Substitutions in an antibody Fv against a phage terminase small subunit

The target is the small subunit of a P27 family phage terminase.

Target sequence: MTKPEKTKEYKALRSAMLESLEARGMVEEPYTDKVREYMNFWCQLKRLEADVAERGVSVMDAKRGMPVENRSVSLAVQVSRQMLAIYTALGFKDEPSQGGGDDEL

Starting Fv, with heavy (HC) and light (LC) chains each numbered sequentially: VH: EVQLVESGAEVKKPGSSVKVSCKASGYLFSFYAMHWVRQAPGQGLEWMGGILPIVALLYYAQKFQGRVTITADESTSTAYMELSSLRSEDTAVYYCARDNFDIPGAMDVWGQGTTVTVSS VL: QSALTQPASVSGSLGQSVTISCTGTSSNPVGYLGVSWYQQHPGKAPNLMIYESTRASGVSNRFSGSKSGNTASLTISGLQAEDEADYYCSSNPGLLRVVFGGGTKLTVL

The two are predicted to dock like this:
């Protein structure tokens, strides 16, 4: 898996968020720190998504010898809740994705 | 304000496929899971699967595994459900429903339903 | 058949109270996570009434939810004619996974 922070999608999203904040005069460290936090969660979500795609929503618990929910599912839900909280706290009202593509400029 | 608008009714032949769309508005689509639920005439509600768009997290009911494909287009705030290899037993109203993003989640907003009729 | 067991029908008189049960199974217990309750009038989409013990926005306080062991209950007090509908419980056997009860037809006498 390509590191999420090195993708065009990562760079485009981060730039769009920072430009939107700059247009609103929100350029102090508390705001830019929140964008960095959001982007860290975004990267974590991409890794969790990749794990679920590889191993599925249920995995074999070797210790118990029975299927259990893939922990990446619950973590993805928790991370998504944190991202929504940050996104709304920063005043964003439009969807994070603009063109459905990997490189929308 | 929050609305889910589904595509129109469909009449299909056995063995074909149907793809129902669900256009969301009034909320941040990517952050809320979307479920698909069907109801055959005179029958109860049957969960088919769901998607959390921001992470593309997909979950299918075992009964539909292999026949159902659920997708989301974040740029248009639209969810899709495609059911293949249709049979007469698939005649039903198909609903999309938004998860309220709680634990456990509940379906707090529903589409109007799409009637799919499968007949020869 | 249904992952959760509900009575097929219940009835009550105007102004009285009625309780609809929802019982889990060993494979789909209600004891781990709470249940949600939906009301459905003929020809309409379901409407969320109760999420665990919390009423959905705009839902009358005549509706309340409770749970004891592997059985959840929806109680409707002060029955009114418009309460006549089908009622479904649901539970979450895992995150994002949903199962429904078979439904209960409520008749108001």
């Amino acid at each position: 898996m390509t590191k999420p922070e090195k993708t065009k999608e990562y760079k485009a999203l981060r730039s769009a968020m920072l430009e939107s904040l700059e247009a609103r005069g929100m350029v102090e460290e508390p705001y830019t720190d929140k964008v960095r936090e959001y982007m860290n969660f975004w990267c974590q979500l991409k890794r969790l998504e990749a794990d679920v795609a590889e191993r599925g929503v249920s995995v074999m618990d070797a210790k118990r010898g029975m299927p259990v929910e893939n922990r990446s599912v619950s973590l993805a839900v928790q991370v998504s809740r944190q991202m929504l909280a940050i996104y709304t706290a920063l005043g964003f009202k439009d969807e994070p994705s603009q063109g459905g593509g990997d490189d929308e400029l | 304000e929050v609305q889910l608008v589904e595509s129109g009714a469909e009449v299909k032949k056995p063995g074909s496929s149907v793809k129902v769309s669900c256009k969301a508005s009034g909320y941040l689509f990517s952050f809320y899971a979307m479920h698909w639920v069907r109801q055959a005439p005179g029958q109860g509600l049957e969960w088919m699967g769901g998607i959390l768009p921001i992470v593309a997290l997909l979950y299918y009911a075992q009964k539909f595994q292999g026949r159902v494909t659920i997708t989301a287009d974040e740029s248009t705030s639209t969810a899709y459900m495609e059911l293949s290899s249709l049979r007469s037993e698939d005649t039903a109203v198909y609903y999309c429903a938004r998860d309220n993003f709680d634990i456990p989640g509940a379906m707090d907003v529903w589409g109007q339903g799409t009637t799919v009729t499968v007949s020869s | 058949q249904s992952a959760l067991t509900q009575p097929a029908s219940v009835s009550g008189s105007l102004g009285q109270s009625v309780t609809i049960s929802c019982t889990g199974t060993s494979s789909n217990p209600v004891g781990y996570l709470g249940v949600s309750w939906y009301q459905q009038h003929p020809g309409k989409a379901p409407n969320l009434m109760i999420y665990e013990s919390t009423r959905a926005s705009g839902v009358s306080n005549r509706f309340s939810g409770s749970k004891s062991g592997n059985t959840a209950s929806l109680t409707i007090s002060g029955l009114q004619a418009e309460d006549e509908a089908d009622y479904y419980c649901s539970s979450n056997p895992g995150l994002l996974r949903v199962v429904f009860g078979g439904g209960t037809k409520l008749t108001v006498l």

All structures here are predicted, and every statement about binding is inferred from them, not measured.

The first variant is HC Val55Leu/HC Phe101Met/LC Tyr32Asp. In the starting design, which serves as the reference, HC Val55 sits against target Leu45, Glu49 and Ala76, HC Phe101 meets target Ser80, Arg81 and Leu84, and LC Tyr32 has no stable contact. The combination is expected to reduce affinity sharply and is set aside. It yields no reliable binding mode, and the loss cannot be assigned to one substitution from this variant alone.

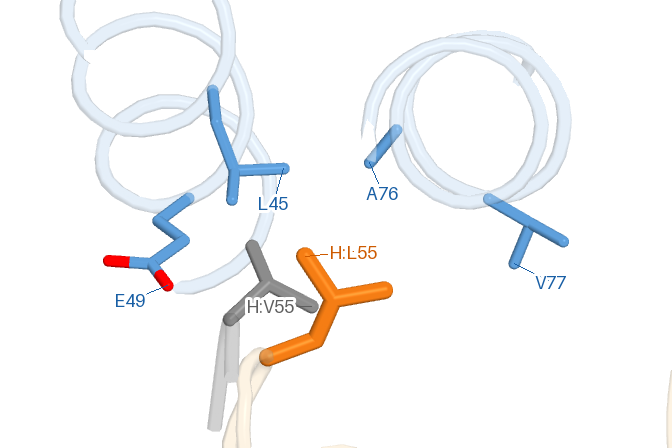
HC Val55Leu beside target Leu45, Glu49 and Ala76, with the old side chain gray, the new one orange and target residues blue. Dashes in these pictures mark polar contacts in a single prediction; the text follows the consensus of the predictions, so the two can differ.

LC Gly94Tyr replaces a CDR-L3 glycine that only grazes target Glu69. This is expected to enhance affinity, and the variant becomes the reference. The tyrosine lies against Glu69, probably covering strand surface that glycine cannot reach. HC Leu52 and HC Phe101 gain contact with target Val77, while HC Phe101 leaves target Leu84 and LC Leu95 loses target Val73 and its backbone hydrogen bond to Glu69.

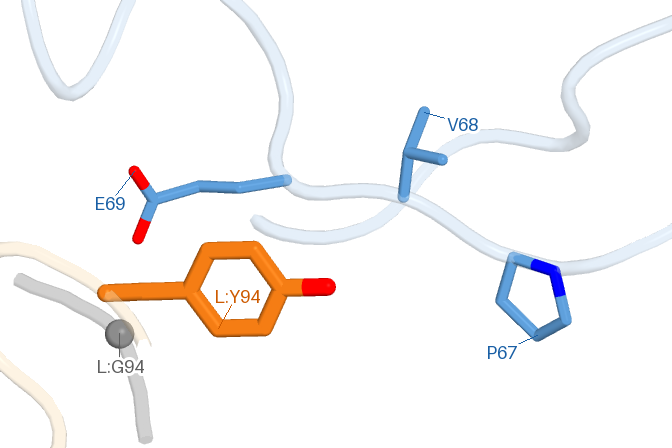
LC Gly94Tyr with target Pro67, Val68 and Glu69.

HC Tyr32Phe/Ile54Tyr alters residues that rest on target Leu84 and Leu45, respectively. A large reduction in affinity is expected, so the reference stands. No dependable complex emerges. Tyrosine may be too bulky at HC 54, or the hydroxyl at HC 32 may matter.

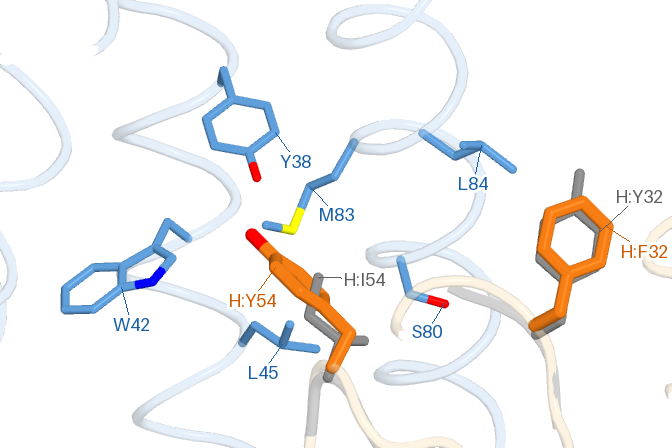
HC Tyr32Phe/Ile54Tyr overlaid on the reference pose, near target Trp42, Leu45, Met83 and Leu84.

HC Val55Leu, on its own, lengthens the CDR-H2 side chain lodged among target Leu45, Glu49 and Ala76. It is expected to reduce affinity greatly and is not kept. The Fv can no longer be placed with confidence, which suggests that this site between helices fits a short, β-branched residue closely.

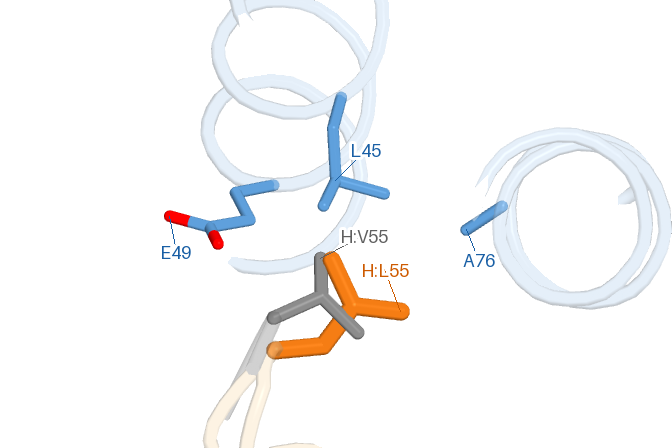
HC Val55Leu among target Leu45, Glu49 and Ala76.

HC Phe101Met changes a CDR-H3 residue that now contacts target Val77 and Arg81. Enhanced affinity is expected, and the substitution is carried forward. Methionine stays against Arg81, but both it and HC Leu52 lack close contact with Val77. Backbone hydrogen bonds form from HC Phe31 to target Arg81 and from LC Leu95 to target Glu69. A flexible side chain may let the neighbouring loops settle more easily than a rigid ring does.

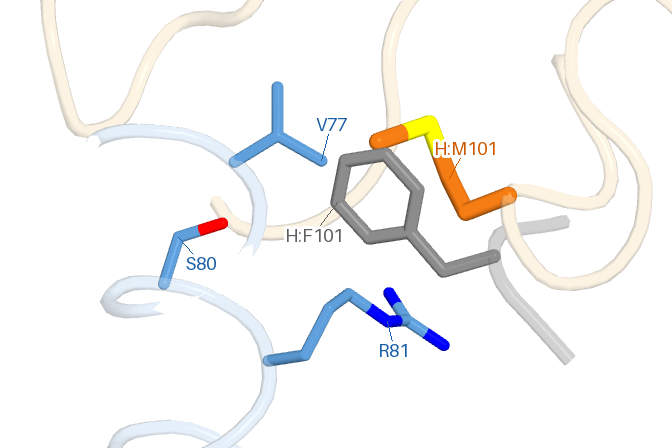
HC Phe101Met with target Val77, Ser80 and Arg81.

In CDR-H1, HC Phe29Lys replaces a residue whose backbone hydrogen-bonds to target Glu95. The change is expected to reduce affinity severely and is dropped. No credible docking remains. Since the original contact uses the main chain, the ring probably supports the shape of the loop in a way that charged lysine cannot.

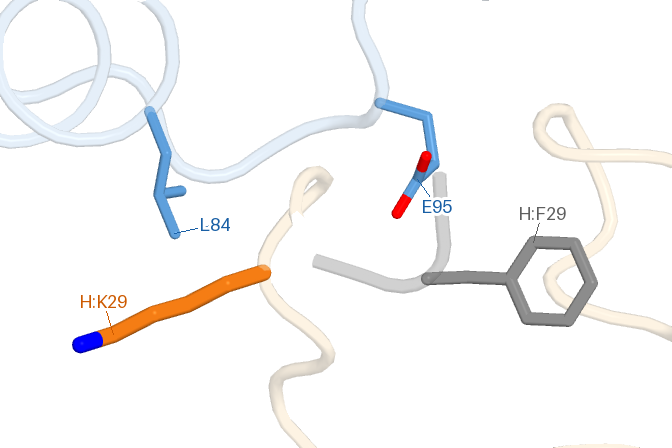
HC Phe29Lys overlaid on the reference pose, with target Leu84 and Glu95.

HC Leu28Trp/Ala56Asn/Tyr59Phe spans two loops. HC Leu28 contacts target Leu84 and Tyr87, HC Ala56 skims target Glu49, and HC Tyr59 lies against target Val57 and Val73. Together the substitutions are expected to enhance affinity, and all three enter the reference. HC Trp28 keeps the leucine's partners and adds target Thr88 and Pro96, while contacts at HC 56 and 59 are unchanged. The HC Phe31 bond to target Arg81 is lost, and LC Tyr94 loosens from target Glu69. Broader coverage by the indole is a plausible source of the gain, though no variant isolates it.

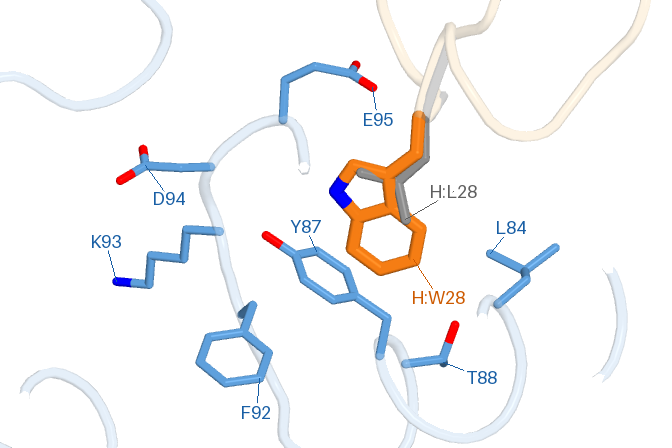
HC Leu28Trp with target Leu84, Tyr87, Thr88 and Phe92 through Glu95.

In HC Val55Phe/Met101Trp/Met107Arg, the original valine contacts target Leu45, Glu49 and Ala76, HC Met101 now only brushes target Val77 and Arg81, and HC Met107 has no lasting target contact. This set is expected to reduce affinity markedly and is rejected. The binding mode becomes uncertain. Crowding at HC 55 would agree with the leucine result, but the tryptophan or the new charge could also disturb CDR-H3.

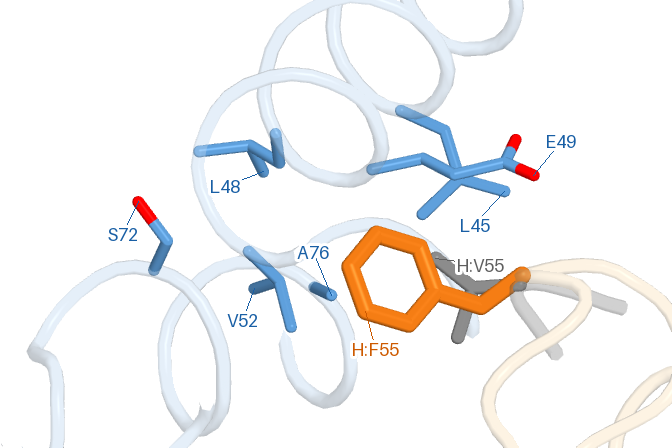
HC Val55Phe with target Leu45, Leu48, Glu49, Val52 and Ala76.

HC Phe31Ile/Asp102Leu/Ile103Tyr replaces a ring lying on target Met83, Leu84, Tyr87 and Pro96, an aspartate salt-bridged to target Arg81, and an isoleucine with no consistent partner. The expected effect is a steep reduction in affinity, and the reference is retained. The complex is not reliably modelled. Leucine cannot pair with a charge and isoleucine covers less surface than phenylalanine, so either may contribute.

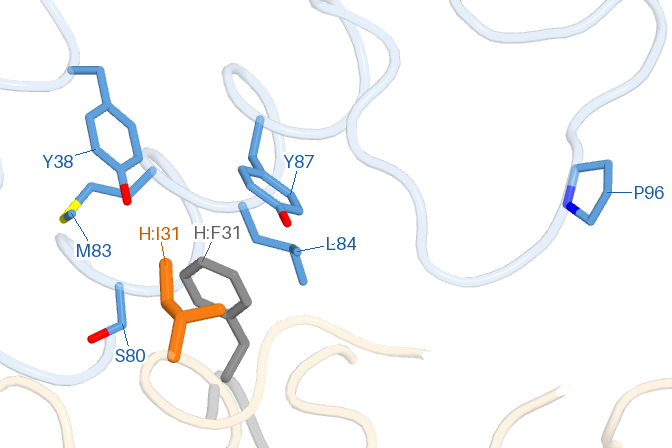
HC Phe31Ile with target Tyr38, Met83, Leu84, Tyr87 and Pro96.

HC Trp28Ile/Val55Leu/Phe59Tyr acts on three target patches: Leu84, Tyr87, Thr88 and Pro96 under the tryptophan, Leu45, Glu49 and Ala76 around the valine, and Val57 and Val73 beside the phenylalanine. It is expected to reduce affinity strongly, and none of it is kept. No trustworthy placement results. HC Val55Leu had a similar effect alone and may suffice to explain this one.

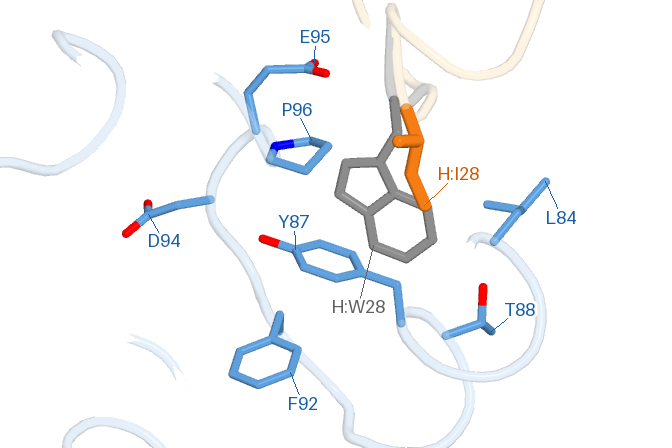
HC Trp28Ile overlaid on the reference pose, with target Leu84, Tyr87, Thr88 and Pro96.

HC Asp102Ser/LC Tyr94Asp changes the salt-bridge partner of target Arg81 and a tyrosine in light contact with target Glu69. Greatly reduced affinity is expected, and the pair is discarded. The serine scarcely reaches Arg81, and the new aspartate puts a negative charge near Glu69. The lost attraction and added repulsion probably outweigh new contacts of HC Trp28 with target Glu95 and LC Leu96 with target Val77, although their shares cannot be separated.

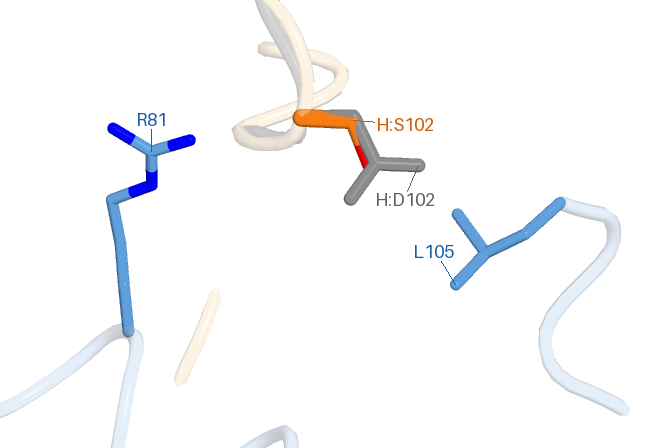
HC Asp102Ser with target Arg81 and Leu105, the reference binder overlaid on the variant's pose.

LC Leu96Tyr enlarges a CDR-L3 residue in marginal contact with target Val77. It is expected to reduce affinity, so leucine stays. The tyrosine actually sits more closely against Val77, and the contacts do not explain the decline.

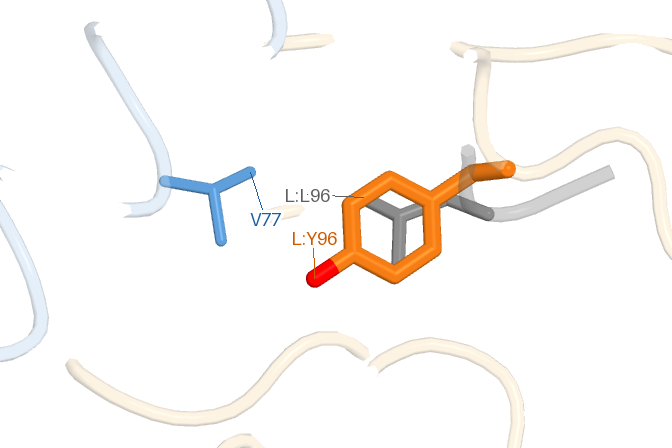
LC Leu96Tyr beside target Val77.

HC Leu58Gly/LC Tyr94Gly removes the side chains of residues that lightly touch target Val57 and Glu69, respectively. This variant is expected to reduce affinity substantially and is not adopted. HC Gly58 still grazes Val57, but LC Gly94 has no stable contact. Farther away, HC Ser30 loses its hydrogen bonds to target Glu95, while HC Leu52 regains target Val77. The LC change reverses an earlier favourable step, and the glycines may also make both loops less ordered.

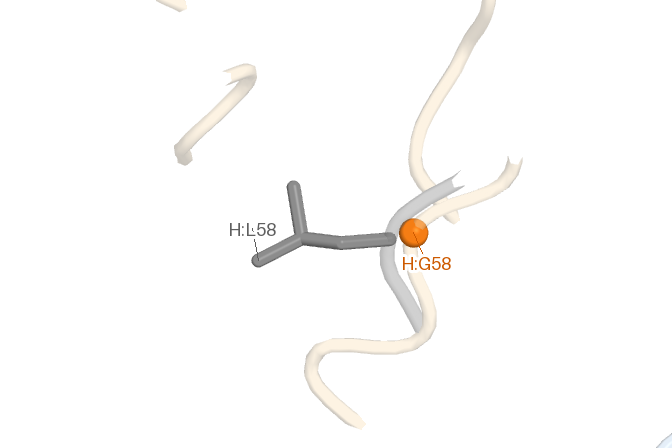
HC Leu58Gly, with no target residue near enough to be drawn.

LC Ala56Pro/Arg97Met pairs a CDR-L2 position lacking steady target contact with a CDR-L3 arginine at the fringe of target Val57 and Ser58. The pair is expected to enhance affinity and joins the reference. Neither new residue engages the target consistently, but LC Tyr94 now rests against target Val68 and Glu69. The benefit is probably indirect, through loop positioning, and could come from either substitution.

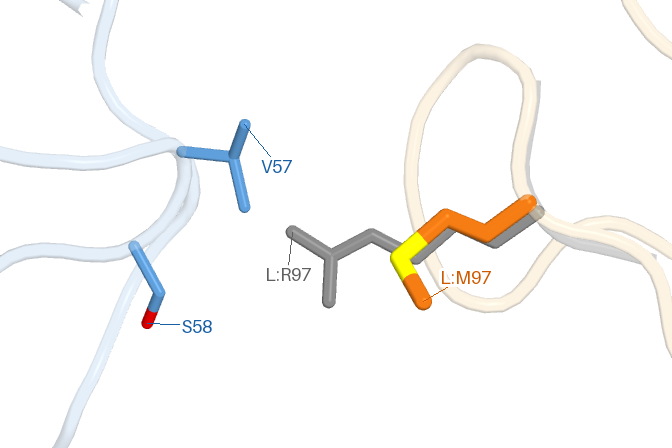
LC Arg97Met with target Val57 and Ser58.

HC Trp28Asn/Ser30Leu replaces the indole on target Leu84, Tyr87 and Thr88, along with a serine that touches target Pro96 and hydrogen-bonds to target Glu95 through backbone and side chain. A major reduction in affinity is expected, leaving the reference unchanged. The Fv shifts. HC Asn28 contacts target Leu84 and Asp94 and bonds to the latter's backbone, but HC Leu30 finds no steady partner. HC Phe29, Phe31 and Phe59 lose target Glu95, Pro96 and Val57, respectively. The original pair seems to hold CDR-H1 in register with the target's helix and following loop.

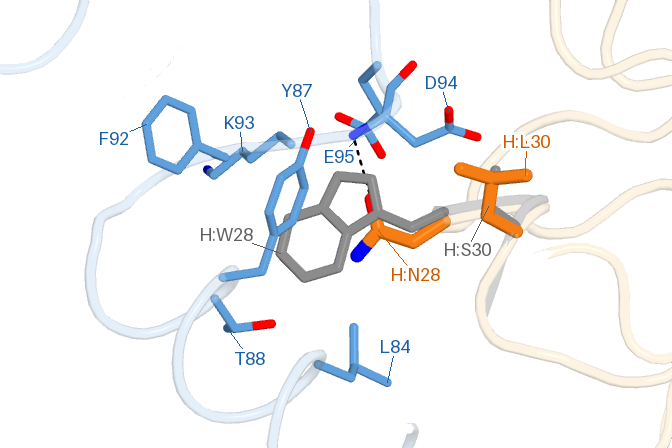
HC Trp28Asn/Ser30Leu with target Leu84, Tyr87, Thr88, Asp94 and Glu95.

HC Leu57Lys changes a CDR-H2 residue seated against target Val52 and Val73. It is expected to reduce affinity drastically and is not retained. No well-defined complex is obtained, plausibly because burying a charge against these valines is costly.

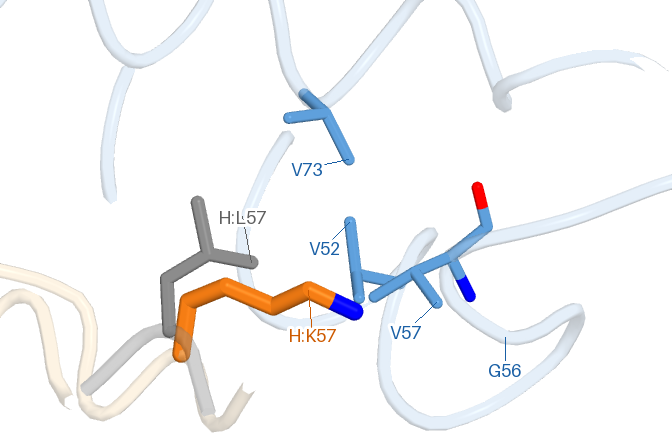
HC Leu57Lys overlaid on the reference pose, with target Val52, Gly56, Val57 and Val73.

The best design overall carries HC Leu28Trp/Ala56Asn/Tyr59Phe/Phe101Met and LC Ala56Pro/Gly94Tyr/Arg97Met. Its interface is confidently predicted, and these substitutions together are expected to enhance affinity greatly over the start.

Final sequence: VH: EVQLVESGAEVKKPGSSVKVSCKASGYWFSFYAMHWVRQAPGQGLEWMGGILPIVNLLFYAQKFQGRVTITADESTSTAYMELSSLRSEDTAVYYCARDNMDIPGAMDVWGQGTTVTVSS VL: QSALTQPASVSGSLGQSVTISCTGTSSNPVGYLGVSWYQQHPGKAPNLMIYESTRPSGVSNRFSGSKSGNTASLTISGLQAEDEADYYCSSNPYLLMVVFGGGTKLTVL

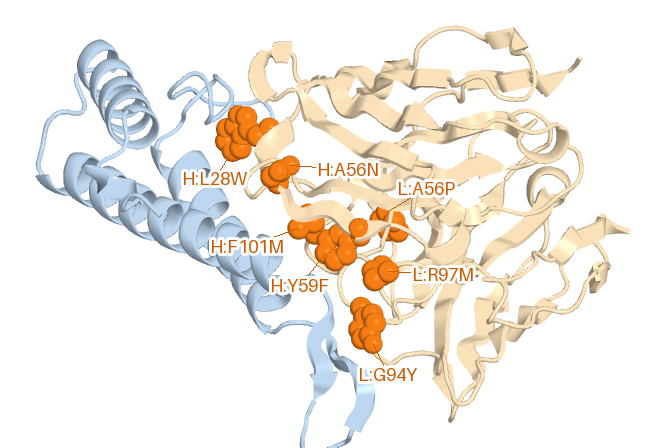
The final complex, with the target pale blue, the binder pale orange and side chains that differ from the start as orange spheres.

The predictions favour a largely hydrophobic interface with a few polar anchors. In CDR-H1, aromatic residues at HC 28, 31 and 32 cover the target helix around Leu84 and Tyr87, while HC Ser30 and the backbone of HC Phe29 hold target Glu95. In CDR-H2, they favour aliphatic HC Ile54 and compact HC Val55 at target Leu45, with nonpolar HC Leu57 and Phe59 around target Val73. Target Arg81 is best served by flexible methionine at HC 101 and acidic aspartate at HC 102. LC Tyr94 covers target Val68 and Glu69, and LC Leu95 lies along target Val73, Ser74 and Val77.

Single substitutions argue against a larger residue at HC 55, lysine at HC 29 or 57, and tyrosine at LC 96. Combined substitutions also suggest, less specifically, avoiding tyrosine at HC 54, smaller residues at HC 28 or 31, glycine at HC 58, an acidic side chain near target Glu69, and any loss of the polar links to target Arg81 and Glu95.